Shaping a nanobody against a Myxococcales DUF4911 protein

The surface this nanobody covers is a patch of strands and adjoining loops on a DUF4911 domain-containing protein from Myxococcales. It mixes hydrophobic and charged side chains with a histidine-rich stretch. Every structure and binding outcome here is a computer prediction, not a measurement.

Target sequence: MSRPGPTRERHHACIHPLTYKYFFRREQVGEIWALLGERYGELHAGGPFGIMEIRSERLILRATMGGNPITVIRTRHCTRADVEELHRLIGFVDDGADEA

Starting nanobody: QVQLVESGGGLVQAGGSLRLSCAASGRTYSISAMGWFRQAPGKERESVAAINLSGSYTHYADSVKGRFTISRDNSKNTVYLQMNSLKPEDTAVYYCAALELSLSEHGKDEDYWGQGTQVTVSS

Numbering runs sequentially along each chain, not by an antibody scheme. At the start, binder A33, F37, A97 and L99 surround target F49, the CDR2 loop lies against target M65, and CDR3 reaches across target I51 and R62 to the histidines. Edits are always in the binder, and each candidate builds on the running best, initially the starting nanobody.

In CDR3, E105 touches target I60 and T75, hydrogen-bonds to the backbone of target R76, and bonds to target R55 through its own backbone. Following E105→F, how does the binder compare with the running best?

Result: It is predicted to bind worse. Phenylalanine keeps only the I60 contact, and binder L103 loses its hydrogen bond to target T19. The ring apparently cannot repay the lost polar contacts.

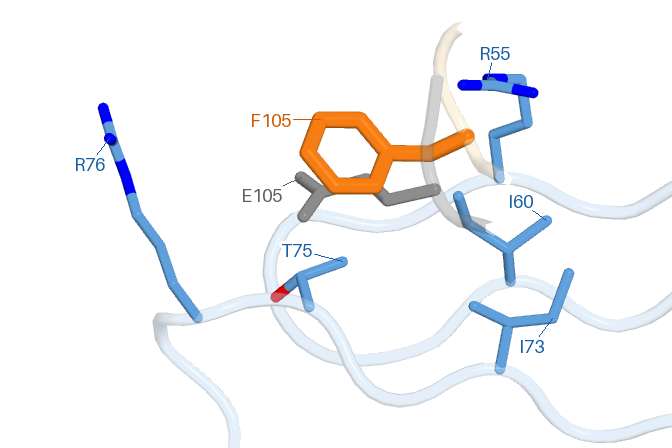
E105→F, with the old side chain gray, the new one orange, and target R55, I60, T75 and R76 blue. Dashes in these pictures mark polar contacts in a single prediction; the text goes by what most predictions agree on, which may be fewer bonds.

A98, at the base of CDR3, only grazes target F49. Is A98→K likely to strengthen binding?

Result: No, predicted binding is far weaker, and the binder cannot be placed reliably. A long, charged side chain probably fits poorly between the residues that enclose F49.

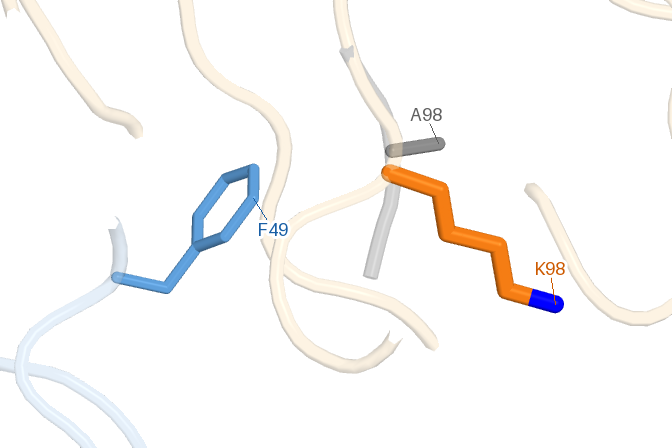
A98→K, overlaid on the earlier pose beside target F49.

Say we engineer A98→M + E105→H into the binder, changing both the alanine near target F49 and the glutamate bonded to target R55 and R76. Gain, loss, or no real change?

Result: A large predicted loss, with no dependable pose. The edits cannot be separated, but two poor outcomes with longer residues suggest that position 98 has little room.

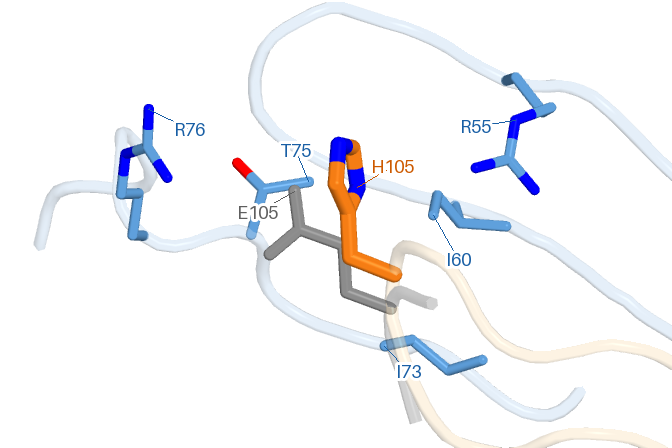
E105→H near target R55, I60, T75 and R76.

S30 in CDR1 has no lasting target contact, while E105 lies against target I60 and T75. What does S30→I + E105→P do to affinity?

Result: Nothing meaningful; computed affinity holds steady, and neither edit is kept. I30 meets target A13, while P105 touches target I60 and I73 and retains the backbone bond to R55. Glutamate seems dispensable here, and that retained bond may distinguish proline from phenylalanine.

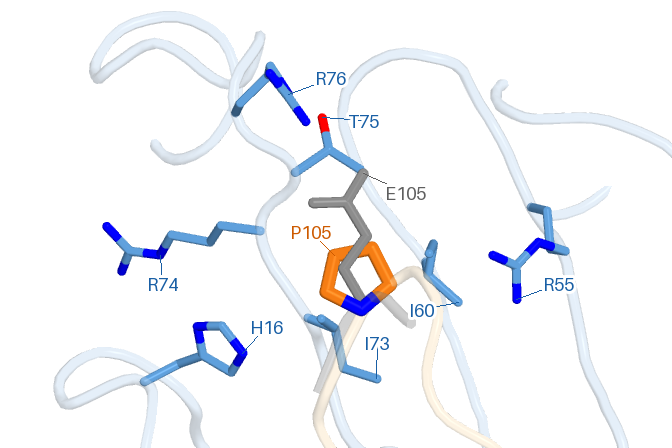
E105→P among target R55, I60, I73 and T75.

S104 in CDR3 just brushes target I73. Following S104→I, how does binding compare with the running best?

Result: It is predicted to be better, and this candidate becomes the running best. I104 rests against target H16, taking over that contact from binder L103. Isoleucine probably offers the histidine ring a nonpolar surface that serine lacks.

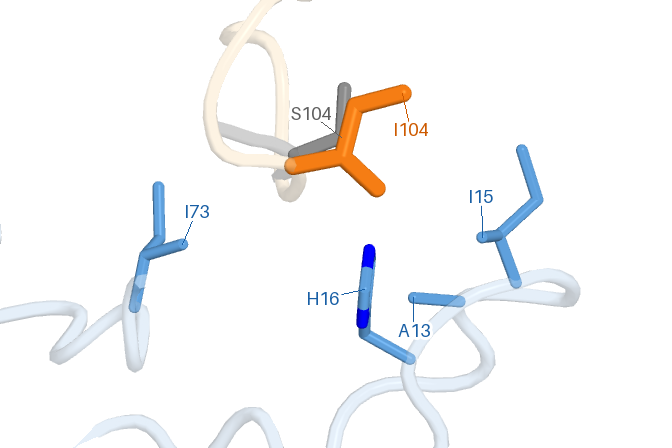
S104→I with target A13, I15, H16 and I73.

G107 in CDR3 makes no consistent contact with the target. Is G107→Y likely to strengthen binding?

Result: No, it is expected to weaken it. The tyrosine finds no partner either. In CDR2, binder N52 and S54 gain contacts, while S56 loses its hydrogen bond to target R26. These mixed changes do not clearly explain the decline.

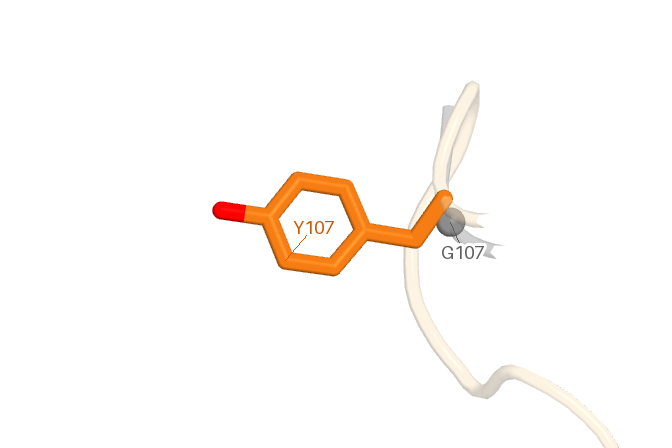
G107→Y, with no target residue close enough to draw.

G55 in CDR2 and G107 lack steady partners, while the backbone of S102 in CDR3 hydrogen-bonds to target R62. Say we introduce G55→T + S102→A + G107→Y. Gain, loss, or no real change?

Result: A predicted gain, and all three edits join the running best. A102 sits against target H11, T55 skims target N68 and P69, and Y107 still has no partner. The pose shifts, bringing binder N52 against target T64 and binder S54 against target F23. Since G107→Y alone is unfavorable, the benefit probably depends on one or both of its companions.

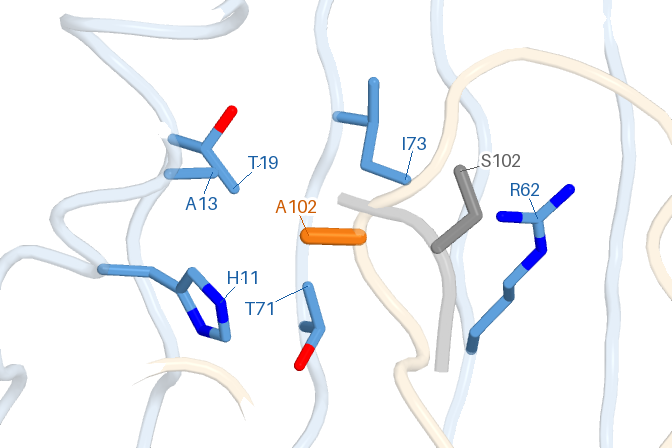
S102→A near target H11, T19 and R62.

T55 lightly touches target N68 and P69, and L99 in CDR3 presses on target F49 and I51. What does T55→Q + L99→M do to affinity?

Result: It lowers the predicted affinity. Q55 reaches target F23 and N68, and M99 adds target T64 to leucine's contacts. The wider contact does not explain the drop, though ordering two flexible side chains may carry a cost.

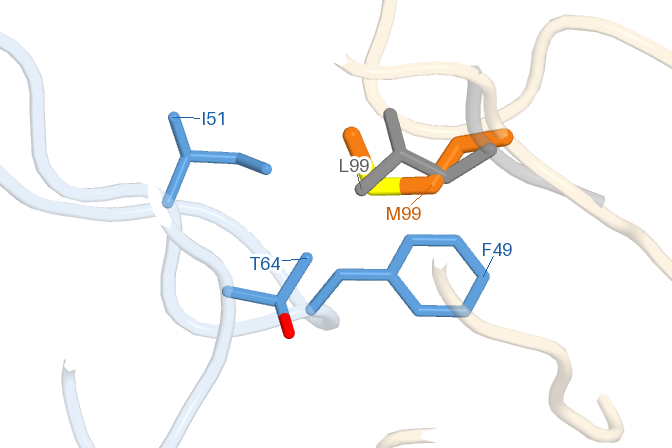
L99→M with target F49, I51 and T64.

N52 in CDR2 touches target T64 and hydrogen-bonds to the target backbone at M65 and N68, while L99 covers target F49 and I51. Following N52→F + L99→Q, how does the binder compare?

Result: It is predicted to bind far worse, and no trustworthy pose emerges. Phenylalanine cannot make asparagine's side-chain hydrogen bonds, and glutamine brings a polar group to a hydrophobic patch. Either could be responsible.

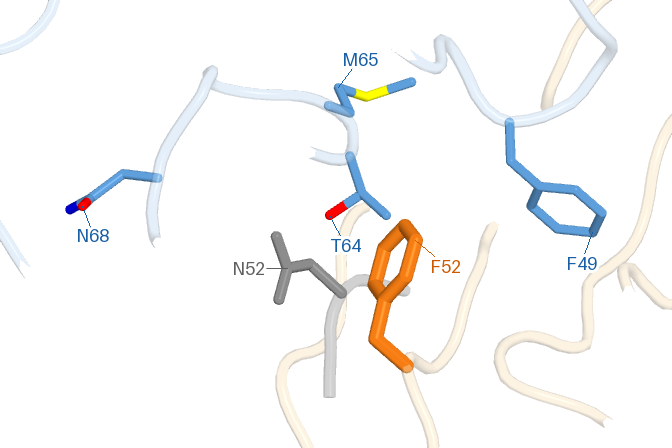
N52→F with target F49, T64, M65 and N68.

D109 in CDR3 forms a salt bridge with target R62 in the starting design but has no steady partner in the running best. Is D109→P likely to strengthen binding?

Result: No, it is predicted to be neutral and is not kept. Proline settles against target I51 and R62, while binder N52 slips off target T64. With the salt bridge already gone, the charge seems unnecessary.

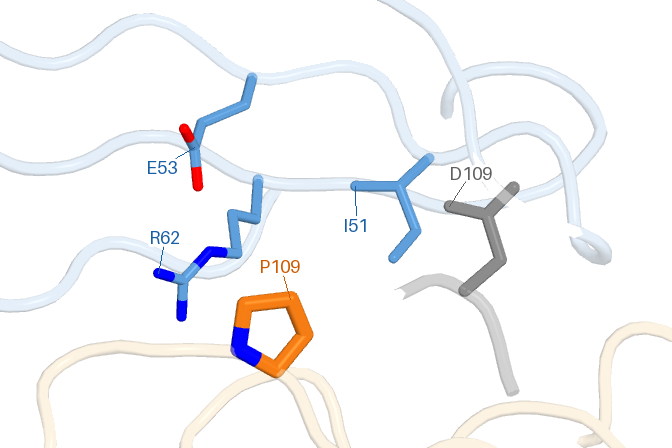
D109→P near target I51, E53 and R62, with the old binder overlaid on the new pose.

G35, at the end of CDR1, scarcely reaches target F49, and D109 remains unpaired. Say we build in G35→D + D109→Y. Gain, loss, or no real change?

Result: A large computed loss, leaving the binder's placement uncertain. One plausible cause is a carboxylate buried beside hydrophobic F49, although this candidate does not isolate it.

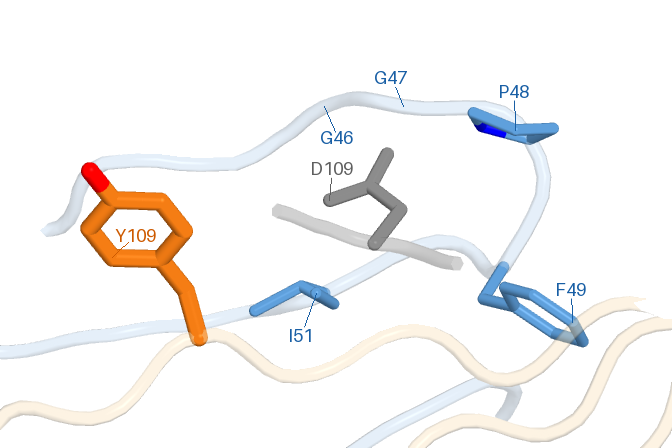
D109→Y, overlaid on the earlier pose near target P48, F49 and I51.

S30 now touches target H11, and N52 holds the target loop at T64, M65 and N68. What does S30→L + N52→K do to affinity?

Result: It sharply lowers the modelled affinity. L30 loses H11, whereas K52 keeps the backbone bonds and adds a hydrogen bond to target T64. The pose moves, separating binder Y29 from target H12 and binder S54 from target F23 and P69. Lysine's length may displace its neighbors, though leucine could also contribute.

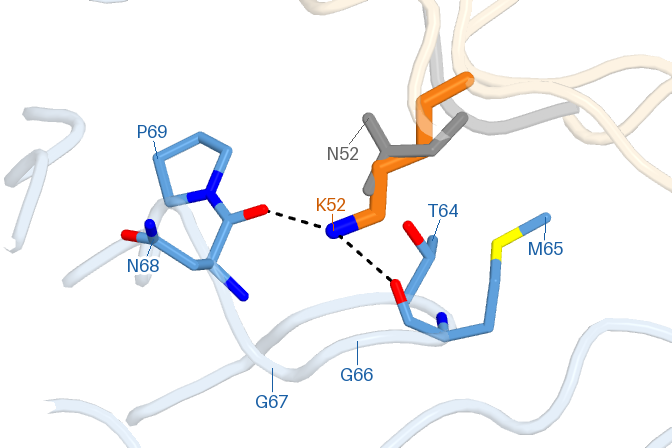
N52→K beside target T64, M65, N68 and P69.

In CDR3, the L103 backbone bonds to target R62, I104 touches target H16, and D109 is free. Following L103→Y + I104→L + D109→Y, how does the binder compare?

Result: It is predicted to bind comparably, so the running best stands. Y103 has no lasting contact, L104 spans target A13, I15 and H16, and Y109 lies on target I51 and R62. Gains and losses may cancel. Tolerance of Y109 here points toward G35→D as the earlier problem.

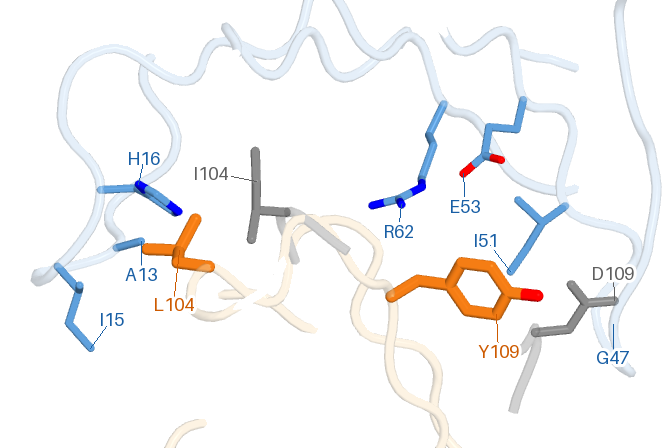
I104→L + D109→Y near target A13, I15, H16, I51 and R62, with the old binder overlaid on the new pose.

K108 in CDR3 has no regular partner on the target. Is K108→E likely to strengthen binding?

Result: No, the prediction is neutral, and the edit is dropped. Glutamate also stays unengaged, though binder H59 picks up target M65. The charge reversal probably matters little because this side chain is uninvolved.

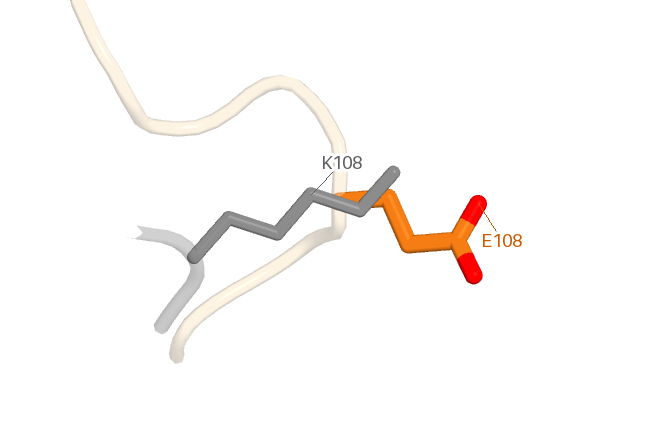
K108→E, with the old binder overlaid on the new pose and no target residue near enough to draw.

G35 grazes target F49, Y57 in CDR2 covers target M65 and G66, and H106 in CDR3 touches and hydrogen-bonds to target R55. Say we make G35→T + Y57→W + H106→A. Gain, loss, or no real change?

Result: A predicted loss. T35 meets F49 and W57 adds target R26, but A106 gives up R55 and only brushes target I51 and R62. The missing bond, or crowding by either larger residue, could be the cause.

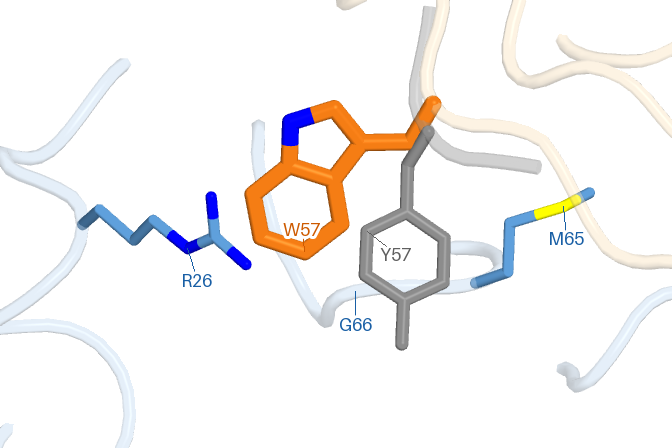
Y57→W with target R26, M65 and G66.

M34 in CDR1 makes only glancing contact with target F49. What does M34→W do to affinity?

Result: Nothing meaningful is predicted, and methionine stays. Tryptophan touches F49 just as lightly. The pose shifts, with binder L103 gaining a backbone bond to target T19 and binder L101 losing one to target R62, among other exchanges that seem to balance.

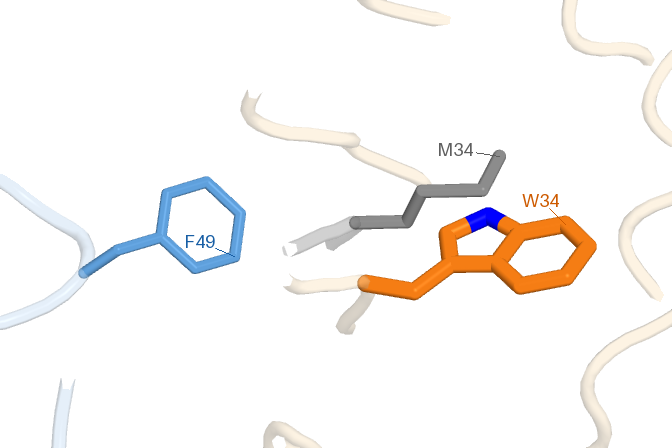
M34→W beside target F49.

N52 leans on target T64 and bonds to the target backbone at M65 and N68. Following N52→T, how does the binder compare?

Result: It is predicted to bind worse. Threonine touches M65 but makes neither bond, and in the shifted pose binder L101 loses its bond to target R62. This lone edit suggests that asparagine's amide has a reach and geometry that threonine's hydroxyl cannot match.

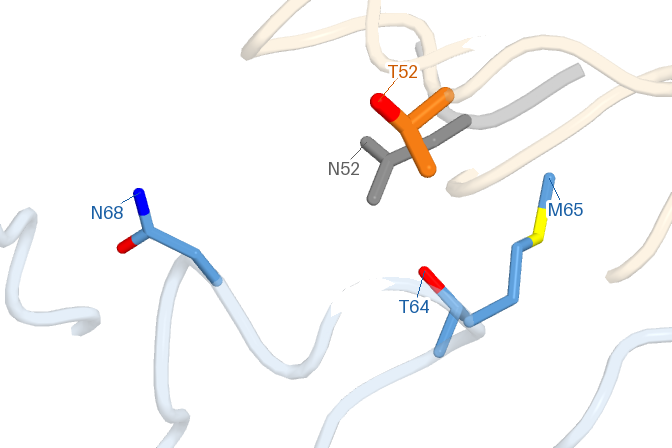
N52→T with target T64, M65 and N68.

In CDR2, S54 rests on target F23 and P69, and Y57 on target M65 and G66. Is S54→D + Y57→I likely to strengthen binding?

Result: Yes, stronger binding is predicted, and both edits enter the running best. D54 keeps serine's contacts and forms a salt bridge with target K21, while I57 retains M65. Binder Y107 now meets target I51, and the backbone of binder I104 bonds to target R62. The new charge pair is a plausible explanation, but neither edit is tested alone.

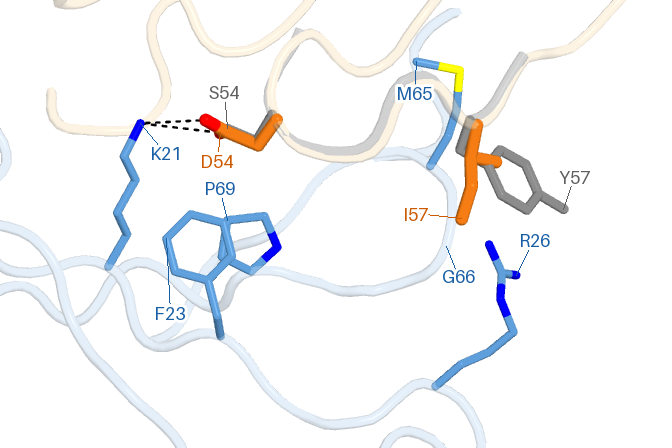
S54→D + Y57→I with target K21, F23, M65, G66 and P69.

The binder's own I51, in CDR2, grazes target M65, while T55 skims target M65, N68 and P69. Say we engineer I51→Q + T55→A. Gain, loss, or no real change?

Result: A predicted loss, so the running best is unchanged. Both new residues still touch the target only faintly, but binder D54 loses target F23, and binder I57 trades target M65 for G66. The original residues may help hold CDR2 in shape.

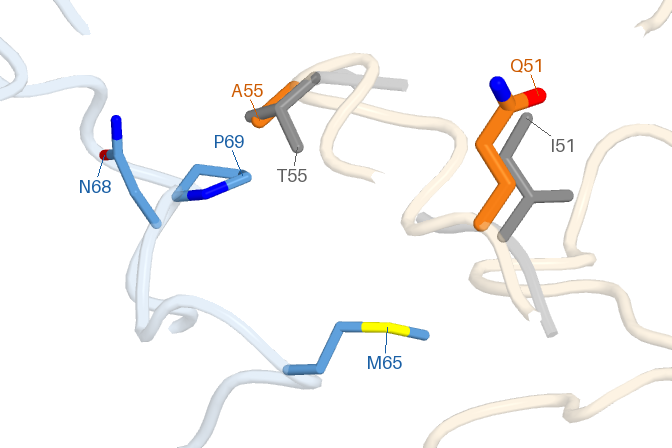
I51→Q + T55→A near target M65, N68 and P69.

The best design overall carries S54→D + G55→T + Y57→I + S102→A + S104→I + G107→Y. It is predicted to bind far better than the start, with a confidently modelled interface.

Final nanobody: QVQLVESGGGLVQAGGSLRLSCAASGRTYSISAMGWFRQAPGKERESVAAINLDTSITHYADSVKGRFTISRDNSKNTVYLQMNSLKPEDTAVYYCAALELALIEHYKDEDYWGQGTQVTVSS

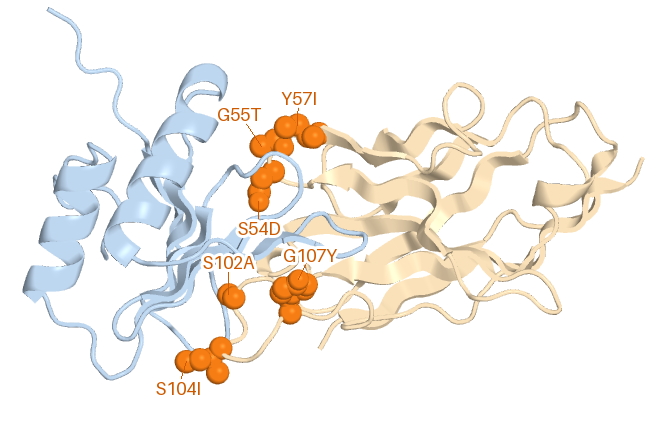
The final complex, with the target pale blue, the binder pale orange, and side chains that differ from the start as orange spheres.

The predictions favor a hydrophobic enclosure for target F49, built from binder A33, F37, A50, A97 and L99, with small residues at nearby positions 35 and 98. In CDR2, they favor asparagine at 52 for bonding to the target backbone, and an acid at 54 facing target K21 in combination with isoleucine at 57 on target M65. In CDR3, the favored set puts L101 across target R62 to T64, a small A102 on target H11 and an aromatic Y107 on target I51, though that tyrosine is unfavorable when introduced alone. Position 104 suits a branched hydrophobic residue, and the backbones of binder L101 and I104 both hold target R62.

Binder positions 34, 108 and 109 appear tolerant of the replacements tried. The predictions argue against replacing N52, lengthening A98 or putting phenylalanine at 105. Less directly, since those edits come in combinations, they also argue against a charge at 35 or a polar residue at 99, beside target F49.